# Substitutions in a minibinder against a bacterial DUF924 protein

The target is a bacterial DUF924 domain-containing protein.

Target sequence: MPTTAQDVLDFWFAEANAARWFVVDDTFDAQIRERFGAAAQGAAEGRLDDWAHTPPGWLALLILLDQFPRNLYRNDPRAWAADAGAQRMALSGLARGDDRQLPAVQRVFAYLPLEHAEDLALQRRSVALFEALAAEAEAEQRPLFDDYVDYARRHHQVIARFGRFPHRNAVLGRPSTPEELHYLAQPGAGF

Starting binder sequence: MFFDEDNDPAVRFMRMLERLLASGKLSTDEVEDAAERFFERNPHFRLVVRIMLRFLLRRFRRENQ

Here is the predicted structure of the unmutated complex.
Amino acid sequence: MPTTAQDVLDFWFAEANAARWFVVDDTFDAQIRERFGAAAQGAAEGRLDDWAHTPPGWLALLILLDQFPRNLYRNDPRAWAADAGAQRMALSGLARGDDRQLPAVQRVFAYLPLEHAEDLALQRRSVALFEALAAEAEAEQRPLFDDYVDYARRHHQVIARFGRFPHRNAVLGRPSTPEELHYLAQPGAGF
Amino acid sequence: MFFDEDNDPAVRFMRMLERLLASGKLSTDEVEDAAERFFERNPHFRLVVRIMLRFLLRRFRRENQ
Repeated sequence: MPTTAQDVLDFWFAEANAARWFVVDDTFDAQIRERFGAAAQGAAEGRLDDWAHTPPGWLALLILLDQFPRNLYRNDPRAWAADAGAQRMALSGLARGDDRQLPAVQRVFAYLPLEHAEDLALQRRSVALFEALAAEAEAEQRPLFDDYVDYARRHHQVIARFGRFPHRNAVLGRPSTPEELHYLAQPGAGF
Repeated sequence: MFFDEDNDPAVRFMRMLERLLASGKLSTDEVEDAAERFFERNPHFRLVVRIMLRFLLRRFRRENQ
């Protein structure tokens, strides 16, 4: 049976899996590879674009393009190879208002492709979207969404300063400038 | 540095809190306090710690009903 958009969403937002979104976890990565590796490849090649006809399908496609490659390809340029496609897809659904049809936690993953962009205009857009999300959050969730805003602002500051993410340089074979090397030597570089 | 998001120190810390909670050596309140002190000292890990703490406590409460 083919992978569906709902399969991706059920997996990614399951409580046990959500705890692993931003950590290195070999078991989690192996599950993604086994269940969704073919779908992630299909998404990267443009074969699943029809998923974007609904807001949930759009979000699932963004997760396949922006999130799963980061789990599948550690220390590998392929982690970022689908980012441009994710950014274009994200902008298309945002123009339709598709994010406004999603629960707040899911909206985070609609905006992350912009936060991952080596592009200052998209970074500004990302910060504004996370700020609006936090402003709309219920009081219980506000501290969580404020932390997402802080994270978005930290990404913006790096792009405003360097025009790119220096922590990707070594993996991409991009020579770092002296200023980037100084940044990379500091605690918390690479977020 | 090879990942956009490398949180190894935060993961190690939260795994320790999980073990202490499961063994009964810390209460849920004490785990919350320890996590808060951790991200006060380590603000760049605050998002990851908050996420892991939220799900750790929800899992613990469900499993101990």

All structures and binding outcomes here are predicted by computation, not measured.

## The binder's N-terminus and helix 3

Trial 1 makes Met1Ile and Phe55Gln in the starting binder. Met1 has no stable contact, while Phe55, in helix 3, rests against target Glu15, Ala18 and Ala19. Does this pair strengthen binding?

Yes, predicted binding strengthens, and this becomes the running best. Ile1 nestles among target Phe22, Leu112, Tyr148 and Tyr151, while Gln55 retains the Glu15 and Ala18 contacts. Covering a hydrophobic patch with isoleucine plausibly helps, though neither substitution is tested alone.

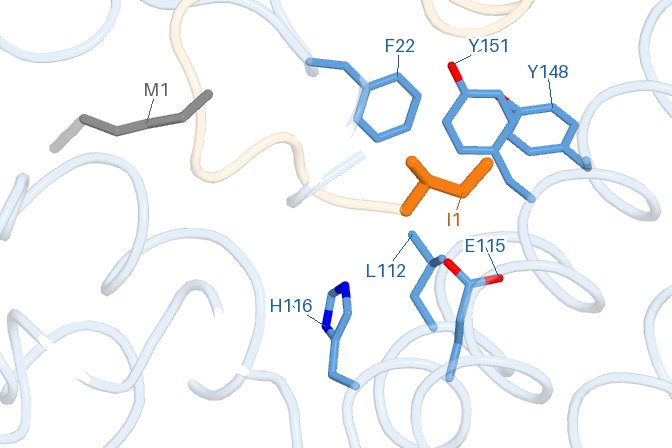
Met1Ile near target Phe22, Leu112, Tyr148 and Tyr151, with the old side chain gray, the new one orange and target residues blue. Throughout, dashed lines are the polar contacts of just the one model drawn; the text follows the consensus of the predictions, so the two can differ.

Trial 2 combines Asp4Gly and Leu47Tyr. Asp4, in helix 1, grazes target Trp80, His167 and Gly190; Leu47, in helix 3, sits against target Phe22, Asp147, Tyr148 and Tyr151. Would dropping this variant mean missing a better binder?

No, drop it; predicted binding declines sharply. No reliable bound arrangement emerges, so new contacts cannot be read. Tyrosine may fit leucine's site poorly, and glycine may loosen helix 1.

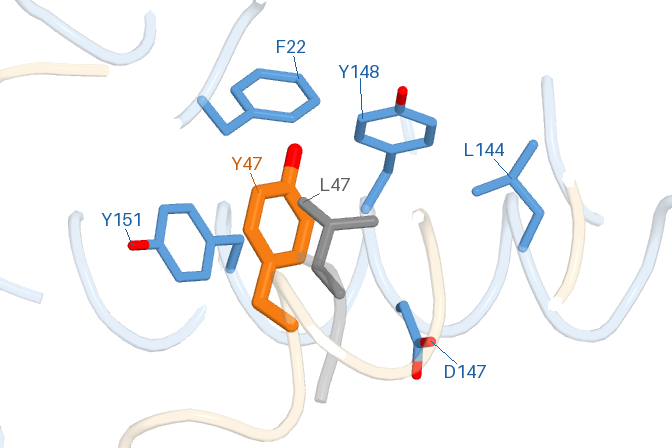
Leu47Tyr with target Phe22, Asp147, Tyr148 and Tyr151.

Trial 3 makes Phe2Asp, Asp8Gln and Ile51Leu. Phe2, in the N-terminal loop, leans on target Arg70, and its backbone hydrogen-bonds to target His116. Asp8 has no lasting contact, and Ile51 touches target Ala18 and Phe22. Keep, cut or indifferent?

Keep; modelled binding improves, and all three join the running best. The binder shifts, and Asp2 forms salt bridges with target Arg70 and Arg168 and hydrogen bonds with target Trp80 and His167. Leu51 meets target Phe22 and Leu144, while Gln8 stays unengaged. A carboxylate probably suits that cluster of positive charges and hydrogen-bond donors better than a phenyl ring, but the gain belongs to the trio.

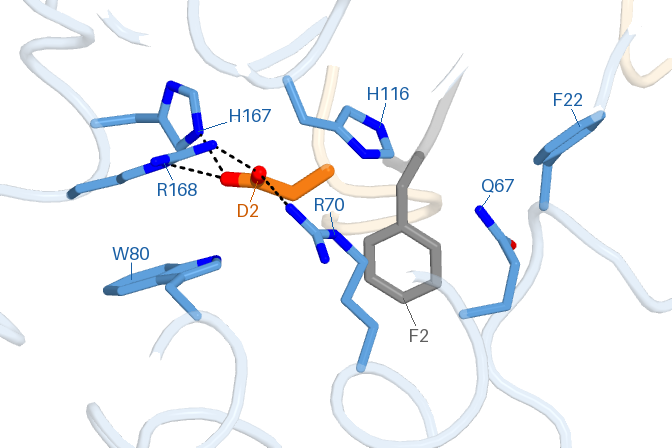
Phe2Asp with target Arg70, Trp80, His167 and Arg168.

## Contacts around target Gly188 and His167

Trial 4 pairs Lys25Glu with His44Ile. Lys25 lies in a loop without stable target contact. His44, in helix 3, touches target Gly188 and hydrogen-bonds through its backbone to target Tyr151. Do these substitutions tighten binding?

No, predicted binding gets much weaker. Glu25 finds no partner, Ile44 only brushes Gly188, and binder Gln55 loses target Ala19. The nonpolar, beta-branched isoleucine may sit poorly here, though the charge reversal could contribute.

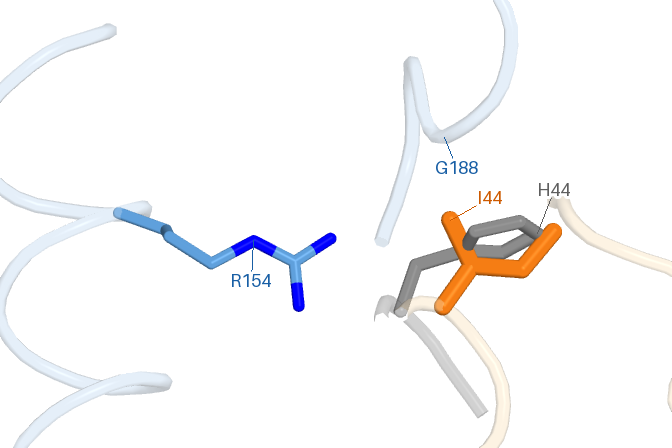
His44Ile with target Arg154 and Gly188.

Trial 5 makes Ile1His, Asp2Asn and Arg62Ile. Ile1 now hydrogen-bonds through its backbone to target His116, Asp2 bridges target Arg70 and Arg168, and Arg62 skims target Glu15. Would discarding this set forfeit a better binder?

No, discard it; computed binding declines. His1 touches target Phe22 and Arg70 and hydrogen-bonds to target Gln67 and the Trp21 backbone, while Ile62 has no lasting contact. Asn2 keeps the hydrogen bonds to target Trp80 and His167 but loses the salt bridges. Since asparagine is shaped like aspartate, the missing charge is a likely cause.

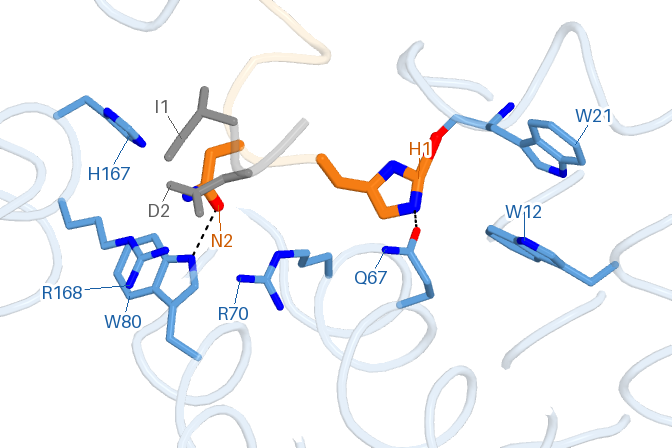
Ile1His and Asp2Asn with target Trp21, Gln67, Arg70, Trp80, His167 and Arg168.

Trial 6 combines Asp2His and Leu47Trp. Asp2 engages target Arg70, Trp80, His167 and Arg168, and Leu47 lies against the target's aromatic patch of Phe22, Tyr148 and Tyr151. What is the call: keep, cut or indifferent?

Cut; predicted binding worsens greatly, and the binder cannot be placed with confidence. Histidine lacks the negative charge and tryptophan may be too bulky, so either could be responsible.

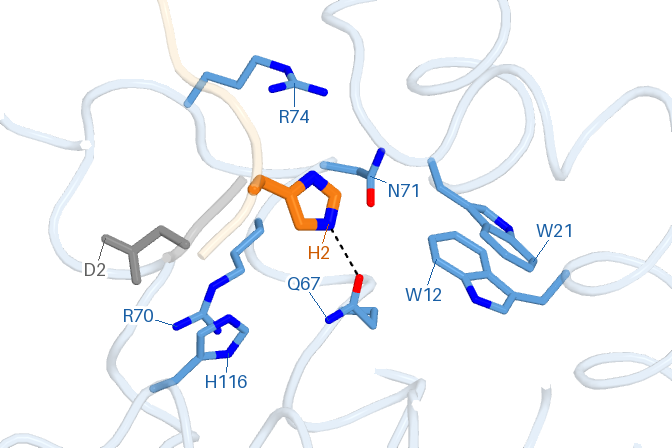
Asp2His with target Trp21, Gln67, Arg70 and Arg74.

Trial 7 makes Phe3Arg and Arg62Lys. Phe3, in the N-terminal loop, lightly touches target Gly190, as Arg62 does target Glu15. Does the pair strengthen binding?

No, predicted binding stays about the same, and the running best stands. Arg3 lies against target His167 and Gly190, Lys62 has no stable partner, and binder Gln55 gains a hydrogen bond to the backbone of target Ala16. These added contacts bring no evident benefit.

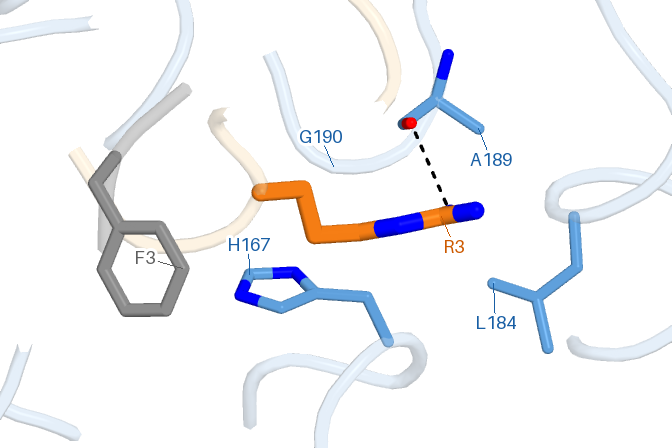
Phe3Arg with target His167, Ala189 and Gly190.

Trial 8 makes Asp6Glu, Ala34Lys and His44Ile. Asp6 in helix 1 and Ala34 in helix 2 lack stable target contacts, while His44 meets target Tyr151 and Gly188. Would leaving this variant out mean missing a better binder?

No, leave it out; modelled binding declines. Glu6 grazes target Gly190, Lys34 stays unengaged, and Ile44 only skims target Arg154 and Gly188. His44Ile recurs with different companions, which points toward a poor fit at position 44.

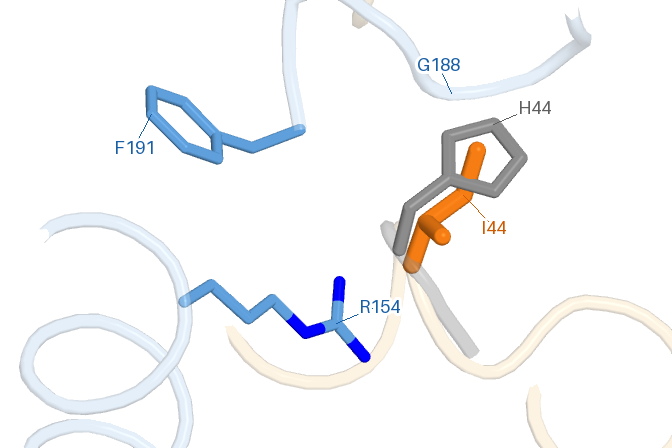
His44Ile with target Arg154, Gly188 and Phe191.

Trial 9 combines Phe13Tyr, His44Ile and Arg54Gln. Phe13 has no stable target contact, His44 meets target Tyr151 and Gly188, and Arg54 brushes target Gln141 and Leu144. Keep, cut or indifferent?

Cut; computed binding worsens. Tyr13 remains unengaged, Ile44 rests on target Pro187 instead, and Gln54 grazes only Leu144. Replacing His44 is again the shared suspect, although it is not isolated.

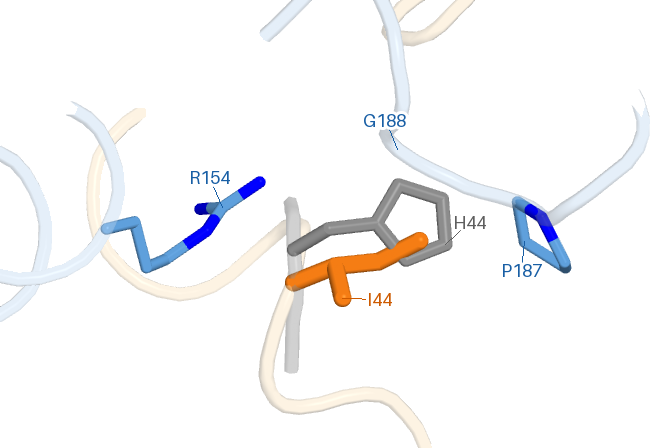
His44Ile with target Arg154, Pro187 and Gly188.

## The target's aromatic patch and its neighbours

Trial 10 pairs Ile1His with Leu47His. The Ile1 backbone bonds to target His116, and Leu47 touches target Phe22, Asp147, Tyr148 and Tyr151. Do the histidines strengthen binding?

No, predicted binding gets far weaker. His1 keeps the backbone bond and adds target Phe22 and Gln67. His47 retains leucine's neighbours and even hydrogen-bonds to Asp147 and Tyr148. Those bonds may not repay the cost of stripping water from a polar ring at a largely hydrophobic site.

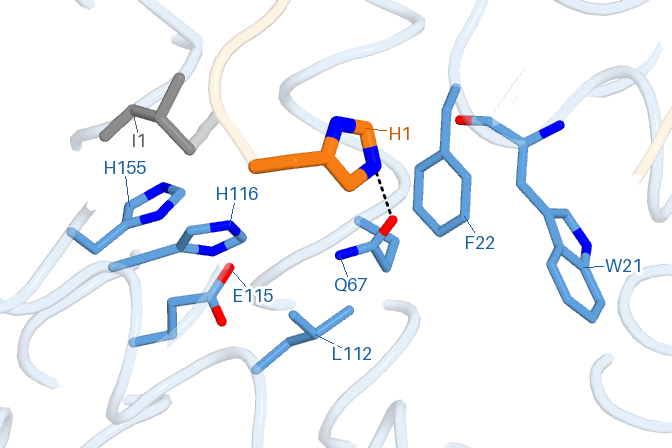
Ile1His with target Phe22, Gln67 and His116.

Trial 11 makes Leu47Lys and Arg58Ile, both in helix 3. Leu47 covers the aromatic patch, and Arg58 forms a salt bridge with target Glu15. Would dropping this pair sacrifice a better binder?

No, drop it; expected binding falls steeply, with no dependable model of the complex. Burying a charge among aromatic rings is probably costly even beside target Asp147, and Ile58 cannot form the salt bridge.

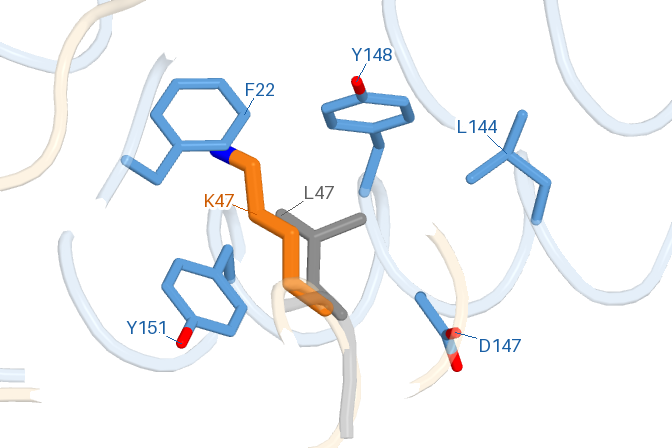
Leu47Lys, overlaid on the earlier pose, with target Phe22, Asp147, Tyr148 and Tyr151.

Trial 12 combines Ile1Gln and Gln55Glu. Ile1 offers only its backbone bond to target His116, and Gln55 rests on target Ala19. Is this one to keep, cut or treat with indifference?

Keep; predicted binding improves, and both substitutions enter the running best. Gln1 touches target Phe22 and hydrogen-bonds to target Gln67 and His116, while Glu55 meets target Ala16 and Ala19. Binder Phe3 also gains target His167 and Phe191. Glutamine's amide plausibly suits the polar neighbours that position 1 has in this pose, though Glu55 may share the credit.

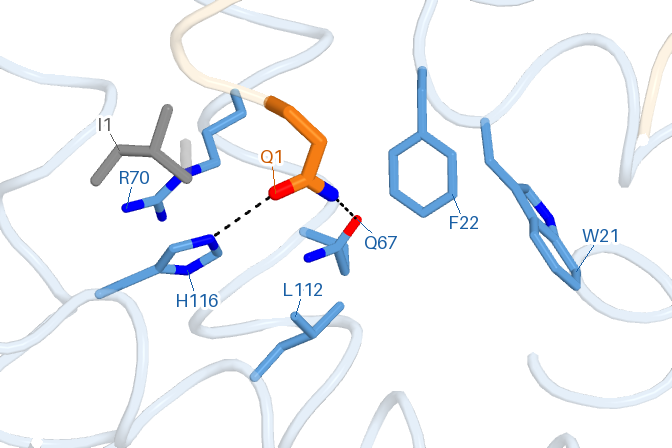
Ile1Gln with target Phe22, Gln67 and His116.

## Around the start of the binder's helix 1

Trial 13 makes Asp4Glu, His44Ile and Phe45Gly. Asp4 now lies along target Phe22, Val23 and Val24 and forms a salt bridge with target Arg74. His44 meets target Tyr151 and Phe191, while Phe45 has no stable target contact. Does this set strengthen binding?

No, modelled binding weakens. Glu4 keeps the salt bridge but loses Val24. Ile44 loses Phe191 yet keeps the backbone bond to Tyr151, so losing that bond cannot explain every His44Ile result. Side-chain fit may matter more, and Gly45 may destabilize helix 3.

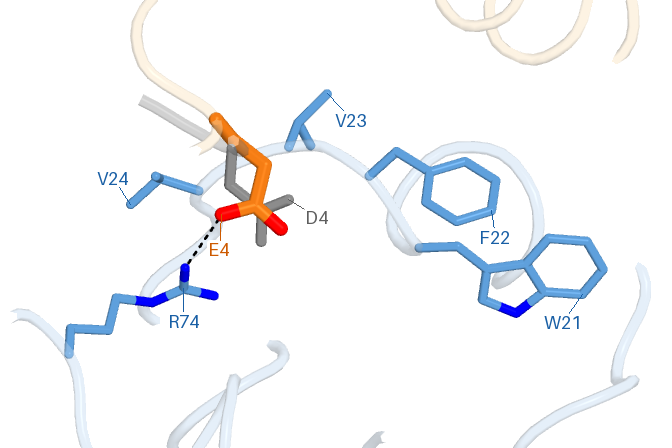
Asp4Glu with target Phe22, Val23, Val24 and Arg74.

Trial 14 pairs Phe3Arg with Lys25Glu. Phe3 now rests against target His167, Gly190 and Phe191, and Lys25 remains unengaged. Would skipping this variant mean missing a better binder?

No, it is predicted to bind about the same, and neither substitution is carried forward. Arg3 keeps His167 and Gly190 but loses Phe191; its long side chain may partly stand in for the ring. Glu25 has no lasting contact and seems tolerated, which further implicates His44Ile in trial 4.

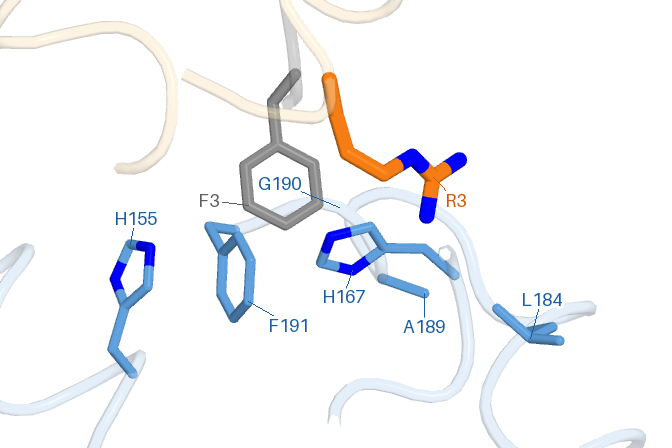
Phe3Arg with target His167, Gly190 and Phe191.

Trial 15 makes Asp4Met and Pro43Gln. Asp4 touches target Phe22, Val23 and Val24 and pairs with target Arg74, while Pro43 has no stable target contact. Keep, cut or indifferent?

Cut; computed binding worsens. Met4 retains Phe22 and Val23 but loses Val24 and the salt bridge, and Gln43 finds no partner. Binder Gln1 and Gln8 also lose hydrogen bonds, to target His116 and Val24 respectively, as in trial 13. A longer side chain at position 4 may unsettle these neighbours, though replacing the proline could also matter.

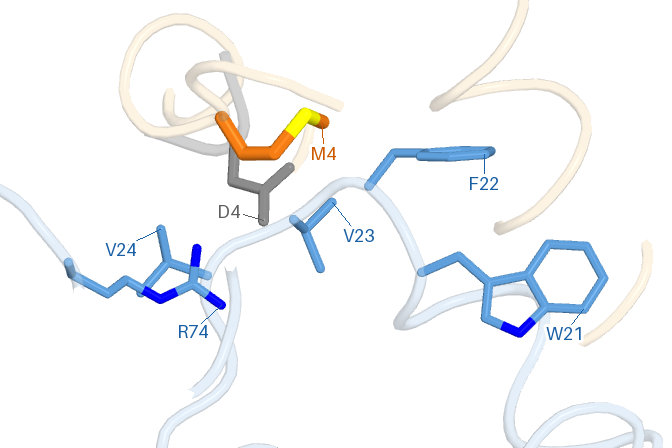
Asp4Met with target Phe22, Val23, Val24 and Arg74.

## The whole interface

The best design comes from trial 12 and is predicted to bind far better than the start, with a confidently modelled interface. Its net substitutions are Met1Gln, Phe2Asp, Asp8Gln, Ile51Leu and Phe55Glu.

Final binder sequence: QDFDEDNQPAVRFMRMLERLLASGKLSTDEVEDAAERFFERNPHFRLVVRLMLRELLRRFRRENQ

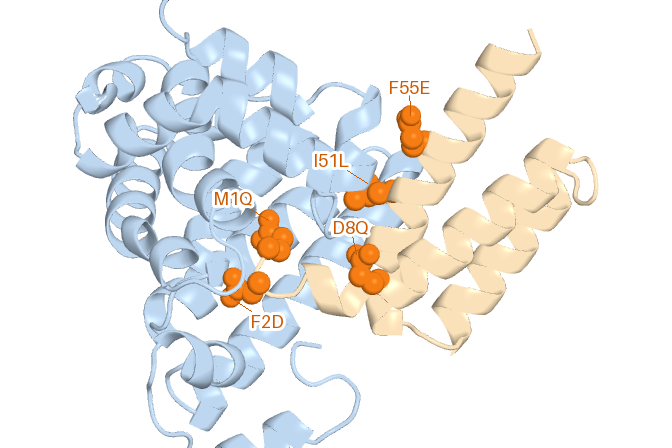
The final complex, with the target pale blue, the binder pale orange and side chains that differ from the start as orange spheres.

The predictions favor a largely polar binder N-terminus: glutamine at 1 for target Gln67 and His116, aspartate at 2 for target Arg70 and Arg168, and a short acid at 4 for target Arg74. Position 3 appears to accept phenylalanine or arginine.

Along binder helix 3, they favor histidine at 44 and leucines at 47 and 51 against the hydrophobic surface around target Phe22. Binder Glu55 rests on target Ala16 and Ala19, binder Arg46 and Arg50 pair with target Asp147, and binder Arg58 pairs with target Glu15.

Because the substitutions come in groups, each preference is an inference. The predictions argue against removing the charge at binder position 2, glycine or longer side chains at 4, isoleucine at 44 and, most strongly, bulky aromatic, polar or charged replacements for Leu47.